# Sequence changes in a minibinder against an Aquabacterium response regulator

The target was a response regulator from Aquabacterium, possibly a single domain of it.

Target sequence: MSKHVLIIEDSGSFRMVVKVALERAGYEIIEAASADEACTLLDGRTIHVIVCDVNMPGMNGLDFVRHLRTTNYKFTPVVMLTTDSQIERKAEAADMGVRVWITKPFQPTYLIEAISKLCPL

Starting binder sequence: PEEDFVYDETPEERRITQEVMQIFLRAIDRAERALGGNPELLRIFADRLFEAFERELAEQLEAARQ

Predicted complex (target, then binder):
């Protein structure tokens, strides 16, 4: 049974990095370039884990997770990506059940390890 | 049980990761500009670039760790 990962990242090149890394590890990838696009993808399709950038234009990643928790995907695990350690944002994410927080740039193996713990193949 | 993932990286290892990743991201960006009209070919090139990125990163991290 394949496992589906939704990637929400506005940088096209960085999103490609994440996609290639996870596909090589055996995951199926759903992409969104913005939180708004990601919301349209919450349509009943299978999503086992979400990788979401915190800092995005428009709706930020924390606003997206808050919305996610009101949908049929309210229990879907989320990995947050950020450019620095932000204690206030980390506490806010934890209140919404986000427990994985990765600072960019990161070694691809670290992301794969985090995803495999949340969504084993 | 979920806990924050903590990654043991020295400042040197983080610097190396940032430098190697930037080279790879620039290469991906160039590939997108050249091949954006052909997603299948772009993906093949991106896969090849990713292999080179991983190899270079592993080599530089190993050298830094002795």
């Amino acid at each position: 049974m394949s496992k589906h990962v939704l990637i929400i990242e506005d940088s096209g090149s960085f999103r490609m990095v994440v996609k290639v890394a996870l596909e090589r590890a055996g995951y199926e990838i759903i992409e969104a370039a913005s939180a708004d696009e990601a919301c349209t993808l919450l349509d009943g399709r299978t999503i086992h884990v979400i990788v979401c950038d915190v800092n995005m234009p428009g709706m930020n990643g924390l606003d997206f997770v808050r919305h996610l928790r009101t949908t049929n995907y309210k229990f879907t695990p989320v990995v947050m990506l950020t450019t620095d350690s932000q204690i206030e944002r980390k506490a806010e994410a934890a209140d919404m059940g986000v427990r994985v927080w990765i600072t960019k740039p990161f070694q691809p193996t670290y992301l794969i390890e985090a995803i495999s713990k949340l969504c084993p193949l | 049980p979920e806990e924050d993932f903590v990654y043991d990286e020295t400042p040197e290892e983080r610097r190396i990761t940032q430098e190697v990743m930037q080279i790879f991201l620039r290469a991906i960006d160039r590939a997108e500009r050249a091949l954006g009209g052909n997603p299948e070919l772009l993906r093949i090139f991106a896969d090849r670039l990713f292999e080179a990125f991983e190899r270079e990163l592993a080599e530089q991290l190993e050298a830094a760790r002795q």

All structures and all shifts in binding described here were computed predictions, and none was checked experimentally.

## 1. L42F and F50E

Relative to the starting binder, which served as the template, L42F with F50E was predicted to be strongly deleterious. Binder Phe50 had covered target Val20, Ala21, Arg24 and Pro108. Glutamate formed a salt bridge with Arg24 but left Pro108 and placed a charge against nonpolar side chains. Burying that charge probably cost more than binder Phe42 gained by meeting target Met16, although the changes were not tested separately.

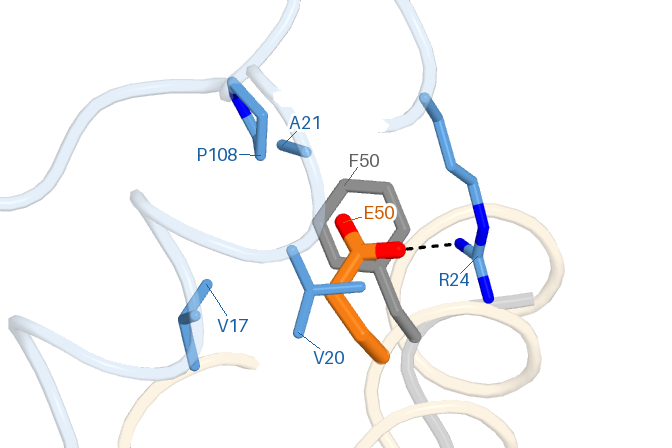
F50E beside target Val17, Val20, Ala21, Arg24 and Pro108, with the old side chain gray, the new one orange and target residues blue. These views use one predicted model apiece and draw its polar contacts as dashes; some don't hold up in repeat predictions, and the text doesn't count them.

## 2. E3L and F5W

The variant carrying E3L and F5W was predicted to be neutral. Binder Leu3 reached target Lys90, Ala94, Val98 and Trp101, while binder Trp5 made backbone hydrogen bonds with target Arg99 and Trp101. Binder Glu9 no longer rested against target Tyr110. The added strand contacts brought no net benefit, and the template was retained.

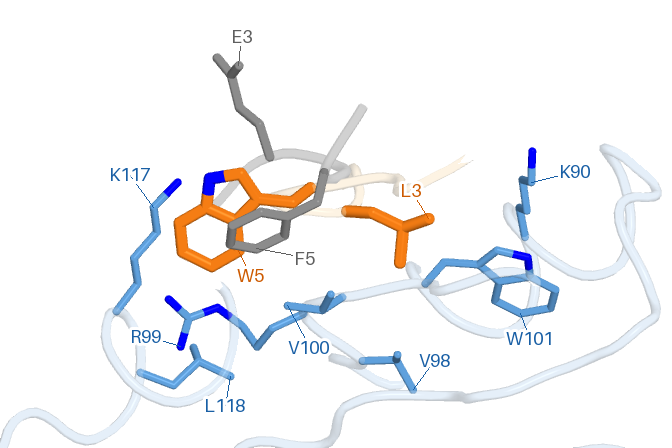
E3L and F5W with target Lys90, Val98 to Trp101, Lys117 and Leu118.

## 3. E32Y and A46I

With E32Y and A46I, the modelled interface deteriorated. Binder Tyr32 settled against target Gly12, Ser13 and Met16, which glutamate had only grazed, and binder Ile46 kept alanine's contact with Met16. However, the salt bridge to target Arg24 passed from binder Asp47 to Glu54. The bulkier residues may have displaced the second helix, and neither was kept.

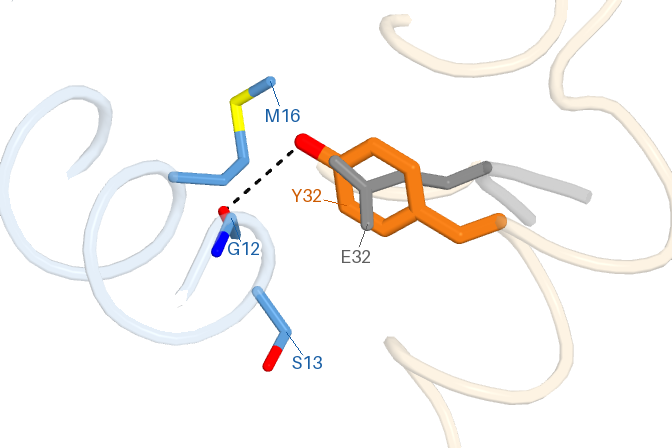
E32Y beside target Gly12, Ser13 and Met16.

## 4. E2A and E54P

E2A with E54P was predicted to be strongly deleterious and was discarded. Both binder glutamates had been marginal to the interface, yet the variant could not be placed reliably on the target. Proline lacks the backbone hydrogen that helical bonding needs, so it plausibly disrupted the binder's second helix.

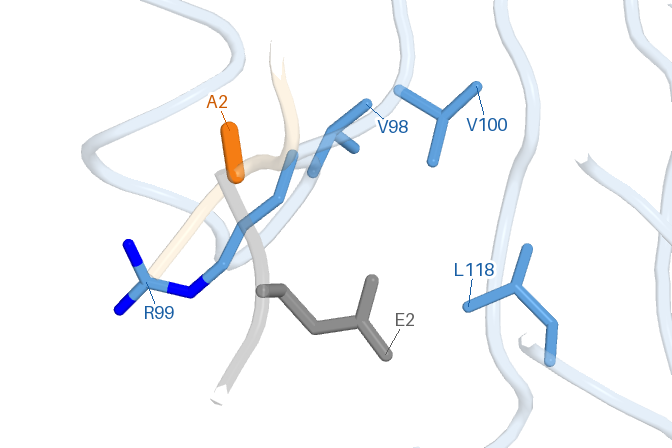
E2A, laid onto the template's pose, near target Val98, Arg99, Val100 and Leu118.

## 5. R14W and L42I

After R14W and L42I, the modelled interface deteriorated, so the template stood. Binder Trp14 lay against target Pro105 more fully than arginine had, and binder Ile42, like leucine, only skimmed target Met16. These contacts did not explain the decline.

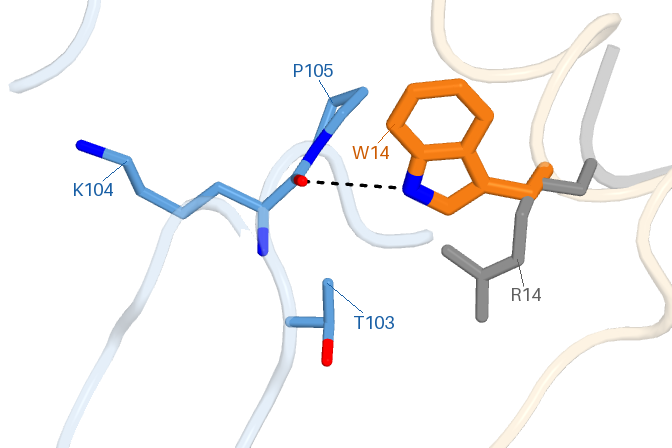
R14W near target Thr103, Lys104 and Pro105.

## 6. F5Y and Y7F

F5Y and Y7F were together predicted to be neutral and were not adopted. Binder residue 5 still contacted target Val100, Ala114 and Lys117, and binder residue 7 still met target Tyr110. Both rings were preserved, and moving a hydroxyl group between them apparently mattered little.

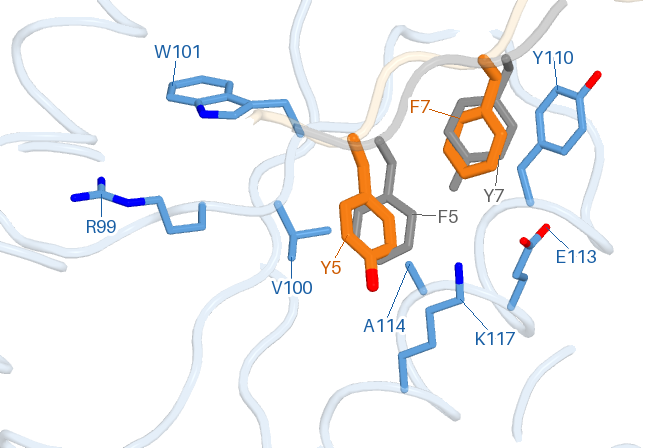
F5Y and Y7F with target Arg99 to Trp101, Tyr110, Glu113, Ala114 and Lys117.

## 7. L25I, L57I and R65M

L25I, L57I and R65M had a neutral predicted effect, leaving the template in place. Binder Ile25 preserved leucine's contacts with target Ser13 and Phe14, as might be expected of a similarly sized aliphatic residue. Binder Ile57 leaned on target Gln107, whereas binder Met65 made no lasting contact.

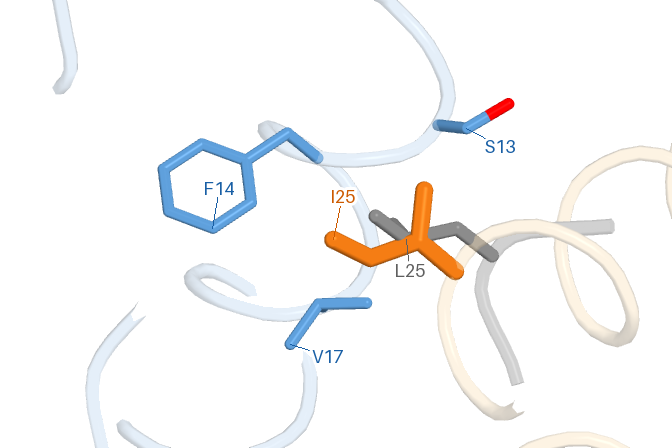
L25I beside target Ser13, Phe14 and Val17.

## 8. R43Q and E54F

The pairing of R43Q with E54F was predicted to be deleterious and was dropped. Binder Arg43 had lain across target Val20 and formed a salt bridge with target Glu23, whereas glutamine offered only hydrogen bonds to target Lys19 and Glu23. Losing the charge pair may have outweighed the new packing of binder Phe54 against target Pro108 and Thr109.

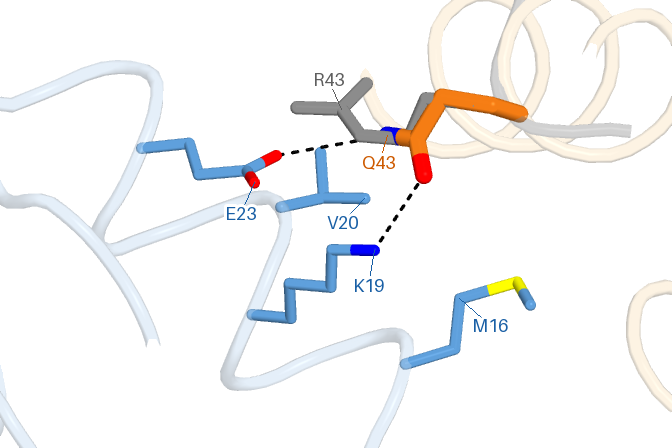
R43Q with target Met16, Lys19, Val20 and Glu23.

## 9. F5Q and L61G

For F5Q with L61G, the prediction was neutral, and the template was unchanged. Binder Gln5 gave up the ring's contacts with target Val100, Ala114 and Lys117 but paired with the backbone of target Trp101. Binder Gly61 lost leucine's contact with target Gln107. New hydrogen bonds, including those from binder Arg14 to the backbone of target Lys104 and Pro105, may have compensated.

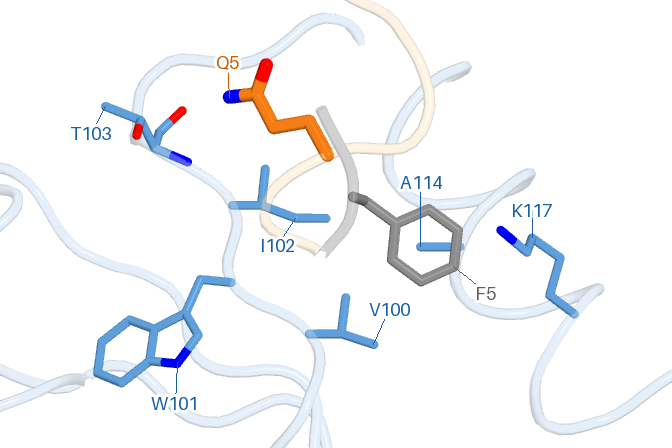
F5Q near target Val100 to Thr103, Ala114 and Lys117.

## 10. L25F and R65Y

With L25F and R65Y, the modelled interface deteriorated sharply, and both were rejected. Binder residue 25 kept target Phe14 but shifted from Ser13 to Val17, while binder Met21 and Phe53 lost target Val17 and Pro108, respectively. Because binder Tyr65 made no stable contact, crowding by the larger Phe25 seemed the likelier cause.

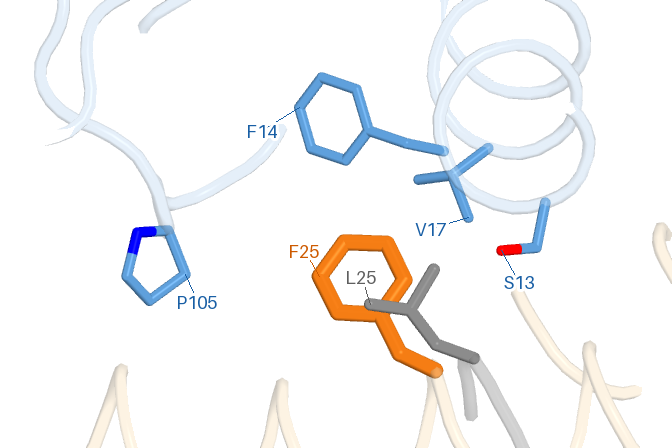
L25F with target Ser13, Phe14, Val17 and Pro105.

## 11. R14G and F50Y

R14G combined with F50Y was predicted to be neutral and was not carried forward. Binder Tyr50 covered target Val20, Ala21, Arg24 and Pro108 just as phenylalanine had, suggesting that this patch accepted either ring. Binder residue 14 remained peripheral, just brushing target Pro105.

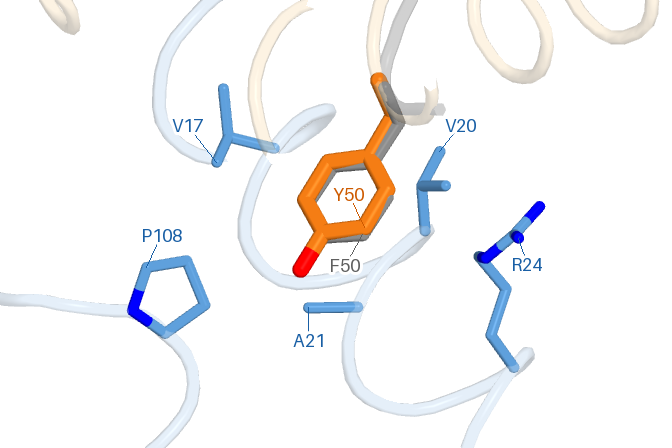
F50Y beside target Val17, Val20, Ala21, Arg24 and Pro108.

## 12. D4E and D8F

Under D4E and D8F, the modelled interface held roughly level, and the template remained. Binder Glu4 only skirted target Lys90, Arg99 and Trp101, as binder Phe8 did target Tyr110. The original aspartates had scarcely engaged the target either, so little was probably at stake.

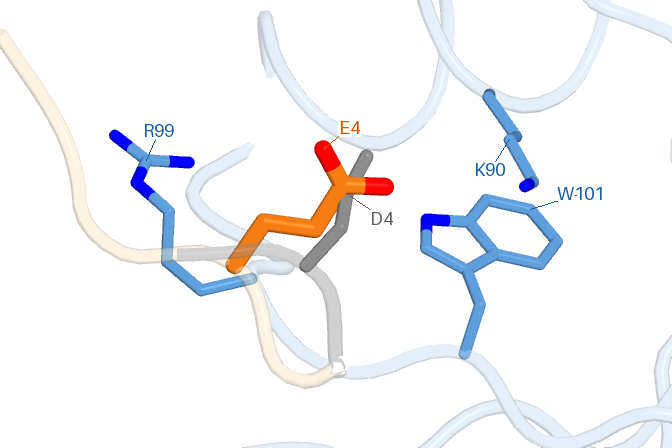
D4E near target Lys90, Arg99 and Trp101.

## 13. F24I and L61N

F24I and L61N were jointly predicted to be deleterious and were set aside. Binder Ile24 hardly reached target Val17, which phenylalanine had covered, and binder Met21 also lost Val17. Binder Asn61 lost target Gln107, but that loss had been tolerated in variant 9, pointing tentatively to the shorter side chain at position 24.

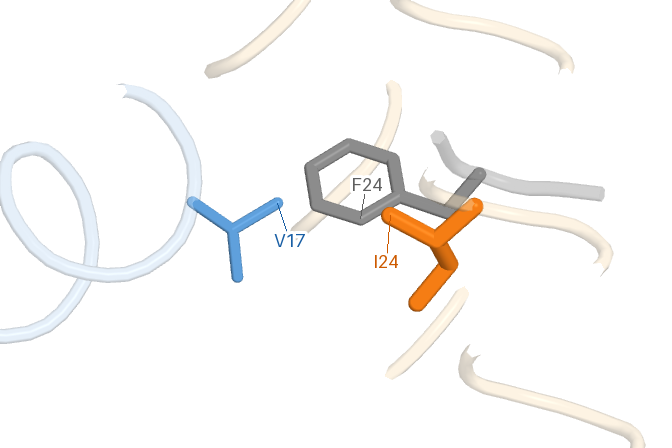
F24I beside target Val17.

## 14. E2Y, E9D and R15A

With E2Y, E9D and R15A, the modelled interface improved, and this variant became the template. Binder Tyr2 lay against target Arg99, which glutamate had only grazed. Binder Asp9 hydrogen-bonded to both target Gln107 and Tyr110, where Glu9 had bonded only to Gln107. Binder Phe5 and Tyr7 gained backbone bonds to target Trp101, and binder residue 15 stayed clear of the target. The shorter acid may have seated the loop more closely, although no change was isolated.

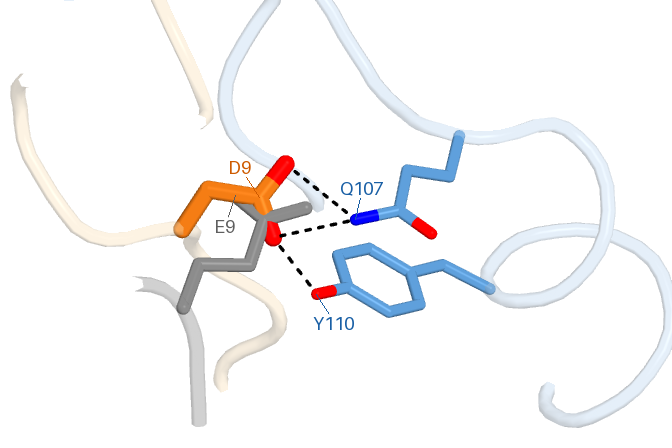
E9D with target Gln107 and Tyr110.

## 15. Q18R and A46E

On the new template, Q18R with A46E was predicted to be strongly deleterious, and neither change was kept. Binder Arg18 maintained glutamine's contact with target Pro105, but binder Glu46 largely lost alanine's contact with target Met16. Binder Leu25 and Ile28 also parted from target Phe14 and Ser13, respectively. A carboxylate facing methionine probably unsettled this nonpolar region.

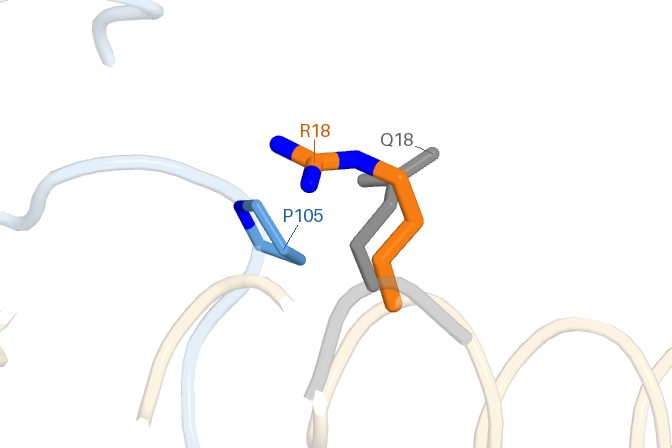
Q18R beside target Pro105.

## 16. V6G and Y7A

V6G with Y7A was predicted to be beneficial, and both changes were adopted. Binder residue 6 remained marginal. In the template, binder Tyr7 had contacted target Val100, Ile102, Tyr110, Glu113 and Ala114 and paired with the backbone of Trp101 and Thr103. Alanine relinquished these interactions, but binder Phe5 took them over, and binder Glu3 paired with the backbone of target Arg99 and Trp101. The strand thus appeared to slip by two residues, perhaps helped by glycine's flexibility and the removal of a competing ring.

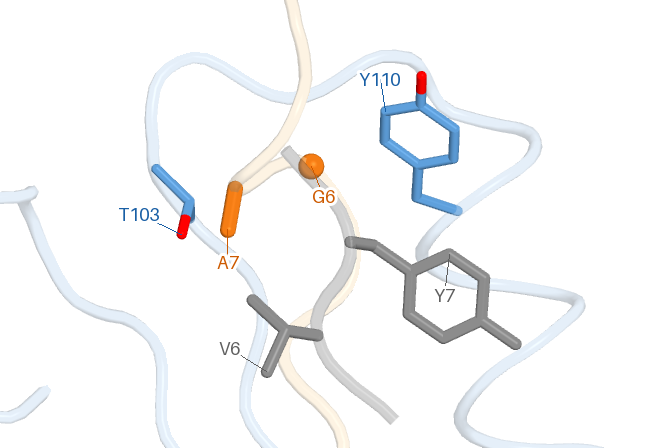
V6G and Y7A near target Thr103 and Tyr110, with the previous binder laid onto the new pose.

## Final design and target preferences

Variant 16 was the best design overall. It carried E2Y, V6G, Y7A, E9D and R15A, and its confidently modelled interface was greatly improved over the start.

Final binder sequence: PYEDFGADDTPEERAITQEVMQIFLRAIDRAERALGGNPELLRIFADRLFEAFERELAEQLEAARQ

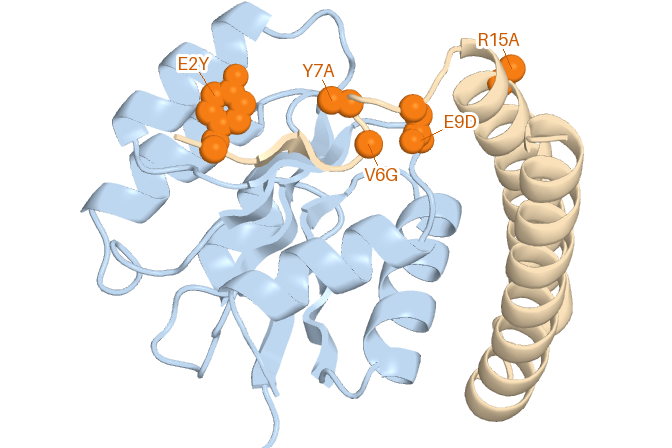
The final complex, with the target pale blue, the binder pale orange and side chains differing from the start as orange spheres.

The predictions favored a nonpolar helical face against the target surface from Ser13 to Ala21. On the binder, this meant an aromatic ring at position 50, phenylalanine at 24, leucine or isoleucine at 25 and alanine at 46, supported by Met21 and Ile28. At the rim, binder Arg43 paired with target Glu23, and binder Asp47 and Glu51 with target Arg24.

They also favored a binder strand bonded to the target backbone from Arg99 to Thr103. Here, binder Phe5 lay over target Val100, Ile102 and Tyr110, followed by small residues at 6 and 7. Binder Tyr2 covered target Lys90, Arg99 and Trp101, and binder Asp9 bonded to target Gln107 and Tyr110.

Disfavored binder variants included those with glutamate at 46 or 50, phenylalanine at 25, isoleucine at 24, glutamine at 43 or proline within the second helix. Because changes were always made in combination, these preferences for individual positions remained inferences.